The target is a eukaryotic 14-3-3 domain-containing protein, from a family known for holding phosphorylated partners in a groove between helices.

Target sequence: MTTEDKVEKAKLAEQMERYDDMAKLMKEATESKKGDKVDLTSEERNLLSVAYKNVVGARRASWRVVSALEQKHEGTEDKKLAIEEYRKKIEKELIDICDVVLNLLEQFLIKKSDDPDTDQSNGAEGQIFYLKMKGDYLRYKAEVASSPSKDEIIEQSELSYKKALDLSNKELAPTHPIRLGLALNFSVFYYEIKNAPDQACKLAKKAFDDSISELDTLKEDSYKDSTLIMQLLRDNLTLWTSTSGDDEDEDEKQ

The binder is a helical miniprotein of 90 residues.

Starting sequence: QLEEALYRLREVLKRVRAILEKYKDSLGPEIINYKAQVEKADRRFNRKMNKVLKNPGDPEAREKIARVIERYVRDLDLAIEKFEYLKEML

Folding the sequences together gives this model.
């Protein structure tokens, strides 16, 4: 089966909401590009990301439920034991999924060379995407990690996000959806994982302000995504600063 | 028209309530944002509707009510869109 056939089947799997199939197909498509000369296209990157986000997302949702049940300390001893067994099972599945993604990123997608002549397939944009994705999946591992490994996982997540941020500041416009999405996820990392709300706010505010200052760099084919992410950055700033509910003024139109 | 606005309002409220019920025990950032956006939309809607209802004899009352409802529907649709985007991206 060709790489193109795998990609087409992955699109079908998405329509059917068969995300396990979709993820396997996109993993195989990625591995089939083993030659260093060909990167994933933007479409293929997005399909890979959607597939694994849904697969890991199911475990993240289950983990939040089982974790909440465990915190209640309610029920019979048999029920408490079943809850603990499920939490461990869910955590193992979640970690295994993240490790599959992290291995794909390290072995096939993230380039080790600092070659300034960069990649043939829009190199910088792809590398920023993959470094952000590495940060994301390390963050998911950190959400369920226990000491002593948790600090190392957090450190590696932060490092990957920082590399992505530095490259995005050099290579992408402030309104680019990948740059904005990176800022959104990295700011959430500071707030939720590192418990550093000041760093979270600083990062989100800078990304928002920079995008406003160069708003004329918005592109027709992506301005909806960009403006939505800008709004989400603003929403988080409002939530994280705990100011009283300030309404935006009334709409002008119609 | 007012009837169309009311129909759309009923449809979006079904979606809003379904998300709130499905995620009522979640603490994820996507549901925290969602609840905040819905509460903001509710406050704006109540304020604007109260203003319109102060003058019940206004011959344009029907149109003004429809406009307030239409904005509320847009606010709630946006809250849902942000929720789905965050759920996918974070």
């Amino acid at each position: 089966m060709t790489t193109e056939d795998k990609v087409e089947k992955a699109k079908l799997a998405e329509q059917m909401e068969r995300y396990d199939d979709m993820a396997k197909l996109m993993k195989e498509a990625t591995e089939s590009k083993k030659g260093d000369k060909v990167d994933l296209t933007s479409e293929e990157r997005n399909l890979l990301s959607v597939a694994y986000k849904n697969v890991v997302g199911a475990r993240r949702a289950s983990w939040r439920v089982v974790s909440a049940l465990e915190q209640k300390h309610e029920g019979t001893e048999d029920k408490k034991l079943a809850i603990e067994e499920y939490r461990k099972k869910i955590e193992k599945e979640l970690i295994d999924i993240c490790d599959v993604v992290l291995n794909l990123l390290e072995q096939f997608l993230i380039k080790k060379s600092d070659d300034p002549d960069t990649d043939q397939s829009n190199g910088a944009e792809g590398q920023i995407f993959y470094l952000k994705m590495k940060g994301d999946y390390l963050r998911y591992k950190a959400e369920v990690a226990s000491s002593p490994s948790k600090d190392e996982i957090i450190e590696q997540s932060e490092l990957s996000y920082k590399k992505a941020l530095d490259l995005s500041n050099k290579e992408l416009a402030p309104t680019h959806p990948i740059r904005l999405g990176l800022a959104l996820n990295f700011s959430v990392f500071y707030y939720e994982i590192k418990n550093a709300p000041d760093q979270a706010c600083k990062l989100a505010k800078k990304a928002f302000d920079d995008s406003i200052s160069e708003l004329d760099t918005l592109k027709e084919d992506s301005y909806k995504d960009s403006t939505l992410i800008m709004q989400l950055l603003r929403d988080n700033l409002t939530l994280w600063t705990s100011t009283s509910g300030d309404d935006e003024d009334e709409d002008e139109k119609q | 028209q007012l009837e169309e606005a009311l129909y759309r309002l009923r449809e979006v409220l079904k979606r809003v309530r379904a998300i709130l019920e499905k995620y009522k025990d979640s603490l994820g950032p996507e549901i925290i944002n969602y609840k905040a956006q819905v509460e903001k939309a509710d406050r704006r809607f109540n304020r604007k509707m109260n203003k319109v209802l102060k003058n019940p004899g206004d011959p344009e009352a029907r149109e003004k009510i429809a406009r307030v409802i239409e904005r509320y529907v847009r606010d709630l649709d946006l809250a849902i869109e942000k929720f789905e985007y965050l759920k996918e991206m974070l």

The site on the target combines a basic cluster (K53, R60, R64, R139), a hydrophobic surface (L228, I229, L232) beside D235, and an acidic tail that includes D247, D249 and D251. All structures and outcomes here are model predictions rather than laboratory measurements. Each candidate edits the binder and is compared with the incumbent, the best design so far.

## Candidate 1: positions 43, 47 and 90

The edits are R to Q at position 43, R to Y at position 47 and L to M at position 90. This candidate is predicted to bind more weakly and is dropped. Neither helix 2 position has a lasting target contact, before or after. At the binder's C-terminus, M90 keeps the backbone hydrogen bonds to target R60, R139 and Y140 and adds contact with L184, so the contacts do not explain the loss.

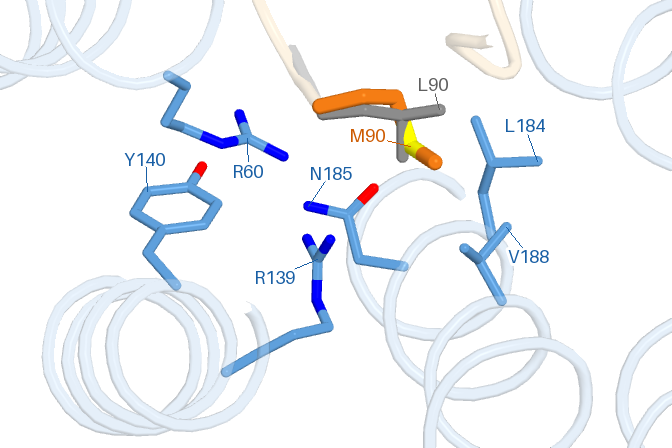
L to M at position 90 near target R60, R139, Y140 and L184, with the old side chain gray, the new one orange and target residues blue. Only one of the repeated predictions is pictured each time, with dashes for its possible hydrogen bonds; the text follows the consensus of the predictions, so the two can differ.

## Candidate 2: position 82

Changing K to S at position 82 has a strongly negative predicted effect, so the lysine stays. From helix 3, K82 lies against target L228, Q231 and L232 and forms a salt bridge with D235. With serine, the binder cannot be placed reliably. Lysine's long carbon chain and charged tip probably both matter here, and serine offers neither.

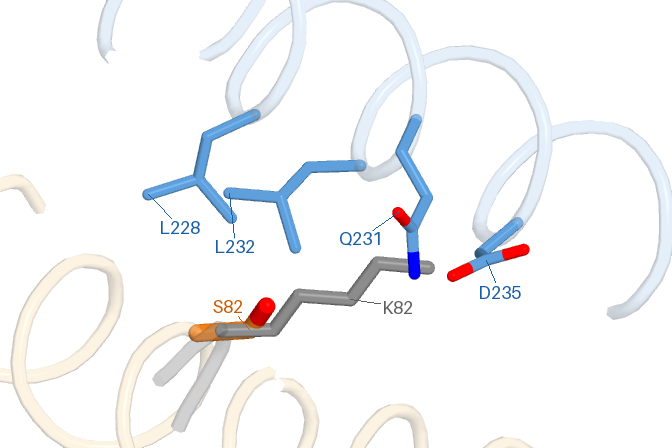
K to S at position 82, with target L228, Q231, L232 and D235.

## Candidate 3: position 89

With M to H at position 89, the binder is predicted to bind more tightly and becomes the incumbent. Both residues hydrogen-bond through their backbone to target K53 and N185, while binder E88 loses its backbone bond to K53. Histidine may suit these polar surroundings better, but no new contact accounts for the gain.

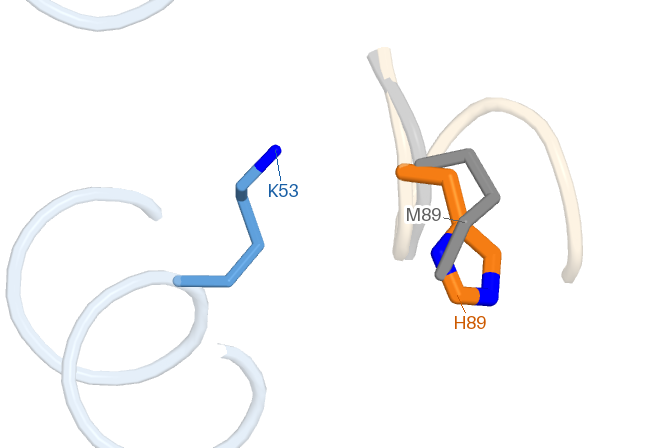
M to H at position 89, with target K53.

## Candidate 4: positions 33, 88 and 90

This candidate combines N to Q at position 33, E to R at position 88 and L to I at position 90. The predicted effect is negative, and the incumbent stands. Binder Q33 moves its hydrogen bond from target D235 to N236, and R88 only grazes K53. Binder I90 trades target V188 for L184 and loses the backbone bond to Y140, while H89 loses its bond to K53. Branched isoleucine may unsettle the terminus, though no edit is isolated.

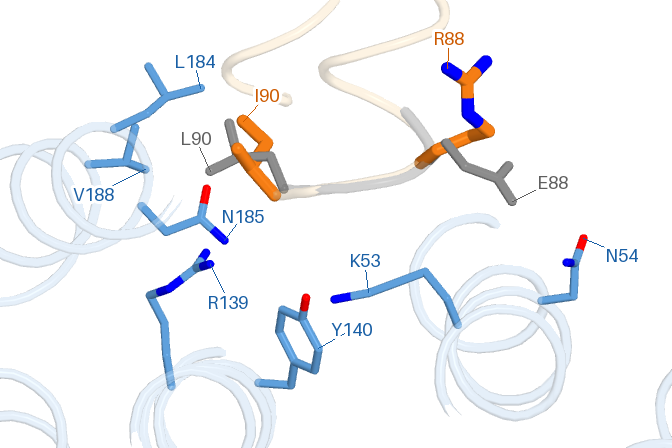
L to I at position 90 and E to R at position 88, with target K53, Y140, L184 and V188.

## Candidate 5: positions 26, 45 and 48

The edits are S to D at position 26, F to Y at position 45 and K to R at position 48. Tighter binding is predicted, and all three carry forward. In a binder loop, D26 turns a marginal contact with target R64 into a salt bridge. Binder R48 keeps the bridge to target D249 and adds D251, which binder R44 gives up. Position 45 stays clear of the target. Better charge pairing is a plausible cause, but the edits share the credit.

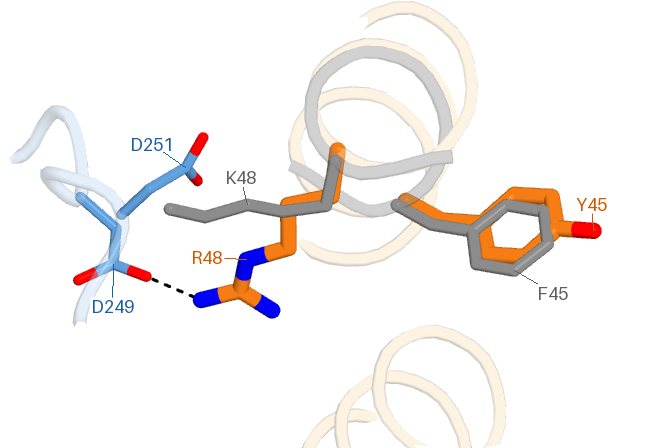
K to R at position 48 and F to Y at position 45, with target D249 and D251.

## Candidate 6: positions 30, 44 and 90

Here E to W at position 30 joins R to L at position 44 and L to D at position 90. The candidate is predicted to bind more weakly and is set aside. Binder W30 forfeits the salt bridge to target R64, and L44 still touches D249 but cannot complement its charge. Binder D90 gains a bridge to target R139 while losing the packing against N185 and V188, and binder R48 loses D251. These losses apparently outweigh the new contacts, including some elsewhere.

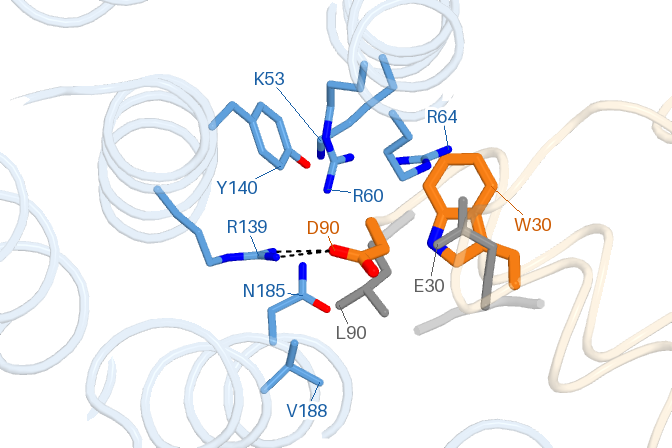
L to D at position 90 and E to W at position 30, with target R64, R139, N185 and V188.

## Candidate 7: position 51

Swapping K to R at position 51 leaves predicted binding about the same, so the edit is not kept. Neither residue engages the target consistently from this helix 2 position, and the charge is preserved.

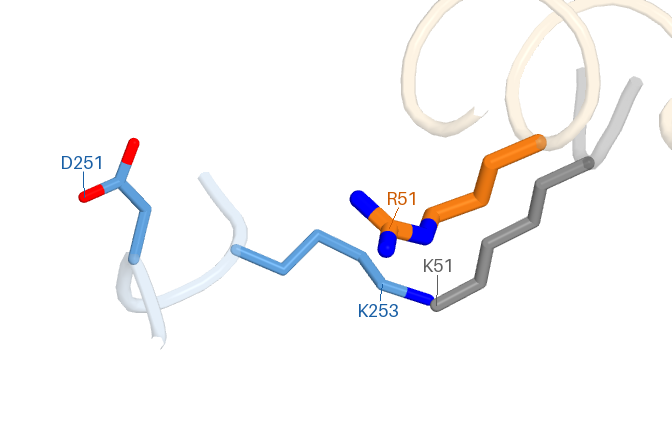
K to R at position 51, with target D251 and K253.

## Candidate 8: position 40

For K to R at position 40, the predicted effect is neutral, and the incumbent remains. Binder K40 only brushes target D247, whereas R40 forms a salt bridge with it. An exposed bridge to a probably flexible tail may be worth little.

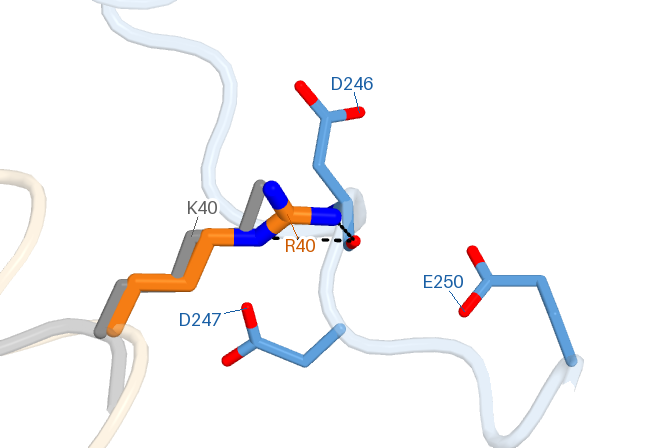
K to R at position 40, with target D246, D247 and E250.

## Candidate 9: position 40

The edit K to I at position 40 is predicted to weaken binding and is discarded. Isoleucine loses even the light contact with target D247. Since lysine and arginine perform alike, positive charge near the acidic tail seems to matter more than a particular bridge.

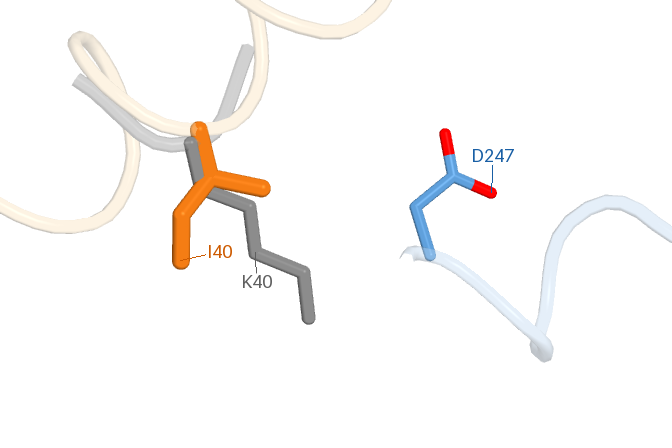
K to I at position 40, with target D247.

## Candidate 10: position 37

With Q to V at position 37, predicted binding is essentially unchanged, and glutamine is retained. Valine cannot make the glutamine's hydrogen bond to target D235, which suggests that this bond is dispensable.

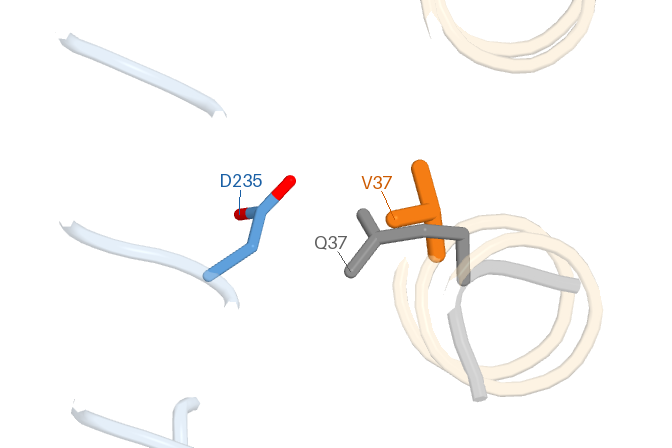
Q to V at position 37, with target D235.

## Candidate 11: positions 28, 37 and 88

The edits are G to Q at position 28, Q to H at position 37 and E to Y at position 88. The result is predicted to bind far more weakly, and none is kept. Binder H37 preserves the hydrogen bond to target D235, but Y88 loses the contact with V50. Binder Q28 settles against target R64, and binder D26 loses its salt bridge there. Replacing a flexible glycine may reshape the loop, although the other edits could contribute.

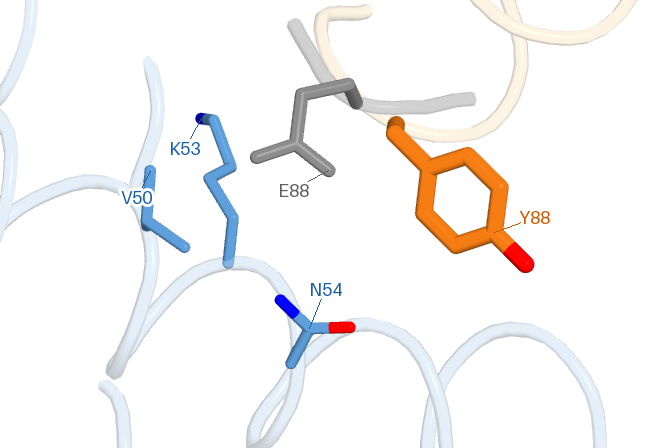
E to Y at position 88, with target V50, K53 and N54.

## Candidate 12: position 47

On its own, R to Y at position 47 makes little predicted difference and is not adopted. The arginine's faint contacts with target E248, D249 and D251 vanish, while binder E88 gains a hydrogen bond to target N54. This edit alone therefore seems unlikely to explain candidate 1, though the background differs.

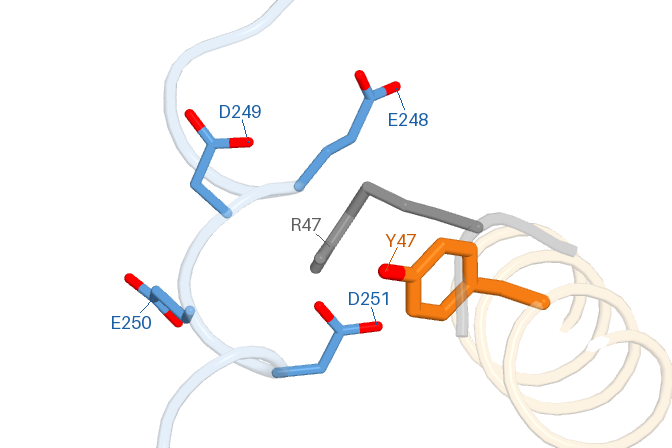
R to Y at position 47, with target E248, D249, E250 and D251.

## Candidate 13: positions 37, 51 and 88

This candidate makes Q to V at position 37, K to R at position 51 and E to A at position 88. The predicted effect is negligible, so the incumbent holds. Binder V37 gives up the bond to target D235, and A88 the contact with V50. Binder R51 bridges to target E252, and binder R71 bonds to the backbone of D251. The first two edits are each neutral alone, so the E88 side chain is probably not essential.

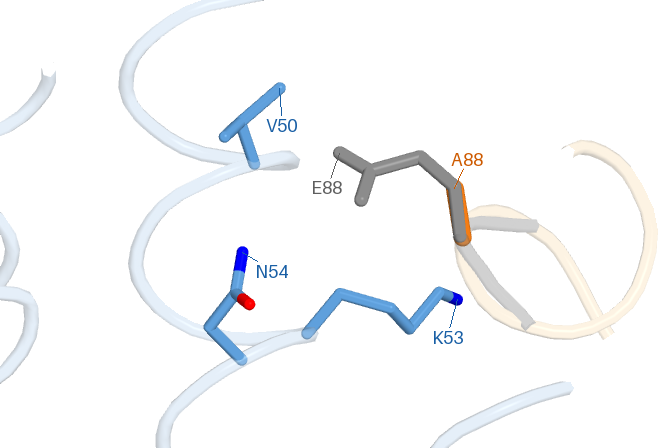
E to A at position 88, with target V50, K53 and N54.

## Candidate 14: position 74

Predicted binding holds level after R to I at position 74, and the edit is left behind. Neither side chain has a stable target contact from this part of helix 3, which may explain why the charge is expendable.

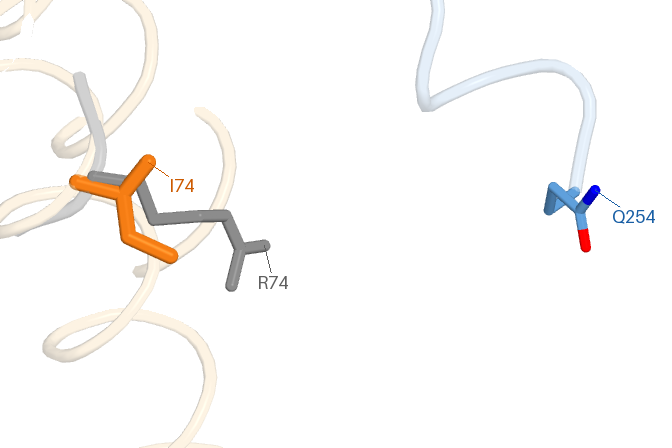
R to I at position 74, with target Q254.

## Candidate 15: position 86

With L to F at position 86, the binder is predicted to bind more weakly, so leucine stays. The ring keeps target L232 and also reaches L184 and V188. However, binder Y85 loses target L232, and binder E88 loses V50. The extra bulk may shift helix 3, gaining contacts at its neighbors' expense.

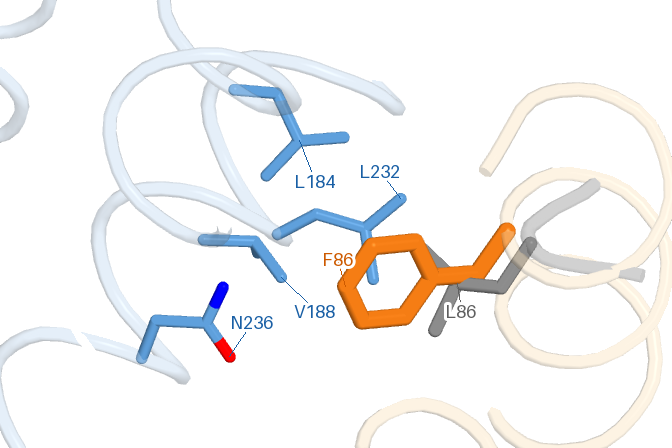
L to F at position 86, with target L184, V188, L232 and N236.

## Candidate 16: positions 40, 74 and 86

The edits are K to N at position 40, R to H at position 74 and L to Y at position 86. The predicted effect is strongly negative, and the incumbent is unchanged. Binder N40 loses touch with target D247, and position 74 remains out of contact. Binder Y86 keeps target L232 and adds a hydrogen bond to N236. Removing charge at 40 and adding a ring at 86 both echo earlier setbacks, but their shares cannot be separated.

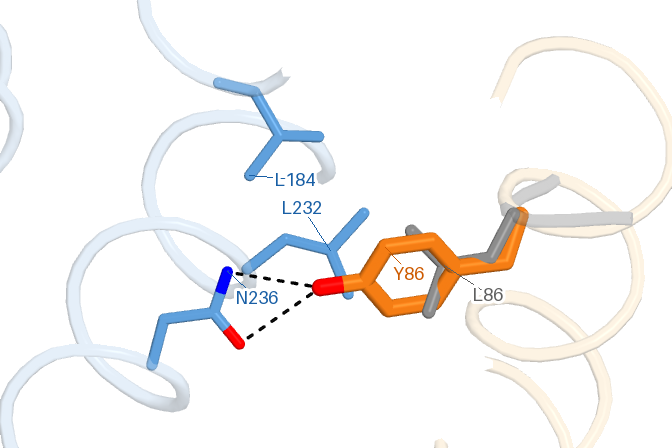
L to Y at position 86, with target L184, L232 and N236.

## Candidate 17: positions 6, 25 and 33

This candidate combines L to E at position 6, D to Y at position 25 and N to L at position 33. It is predicted to bind more tightly and replaces the incumbent. Binder Y25 gives the loop a new contact with target V65, and L33 rests against D235, where asparagine had only glancing contacts. Binder K82 gains contact with target L228 and a hydrogen bond to Q231. Position 6 stays off the interface. Improved packing may explain the gain, though no edit is tested alone.

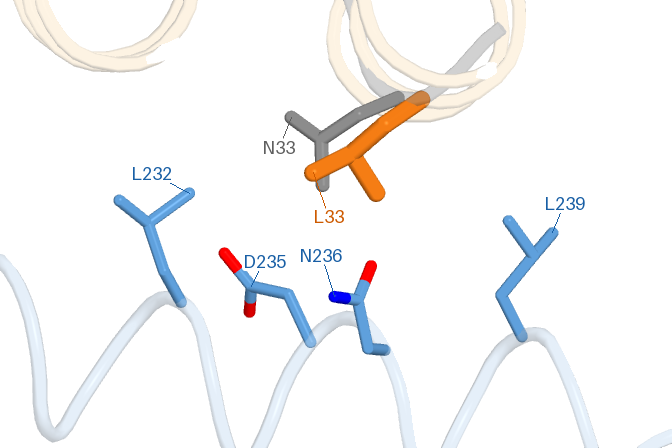
N to L at position 33, with target L232, D235, N236 and L239.

## The resulting design

Candidate 17 is the best overall, carrying the edits of candidates 3, 5 and 17. It is predicted to bind far more tightly than the start, with a confidently modelled interface.

Final sequence: QLEEAEYRLREVLKRVRAILEKYKYDLGPEIILYKAQVEKADRRYNRRMNKVLKNPGDPEAREKIARVIERYVRDLDLAIEKFEYLKEHL

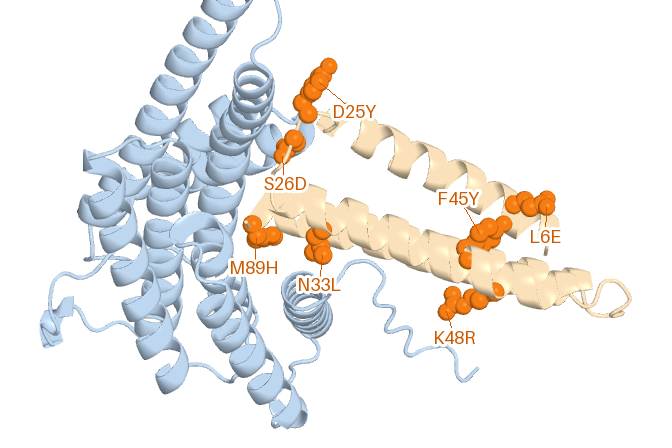
The final complex, with the target pale blue, the binder pale orange and side chains that differ from the start as orange spheres.

## What this target wants

The predictions favor an interface anchored by the end of binder helix 3. Position 82 wants a long, positive side chain that crosses target L228 and L232 to reach D235. Beside it, binder Y85 and L86 cover the hydrophobic surface, with leucine preferred to an aromatic ring at 86. Histidine is favored over methionine at 89. Binder L90 offers its backbone to target R60, R139 and Y140 while contacting N185 and V188. Every candidate replacing it fares worse, though always with other edits present.

Around this anchor, the predictions favor matched charges: acidic binder residues at 26 and 30 for target R64, and basic ones at 40, 44 and 48 toward the acidic tail. Binder Y25 and L33 add packing, with support only from a combined edit. Positions 37, 47, 51 and 74 tolerate the single edits tried.

The predictions argue against serine at 82, extra bulk at 86 and loss of charge at 40. They also caution against adding a contact that costs the neighboring residues theirs.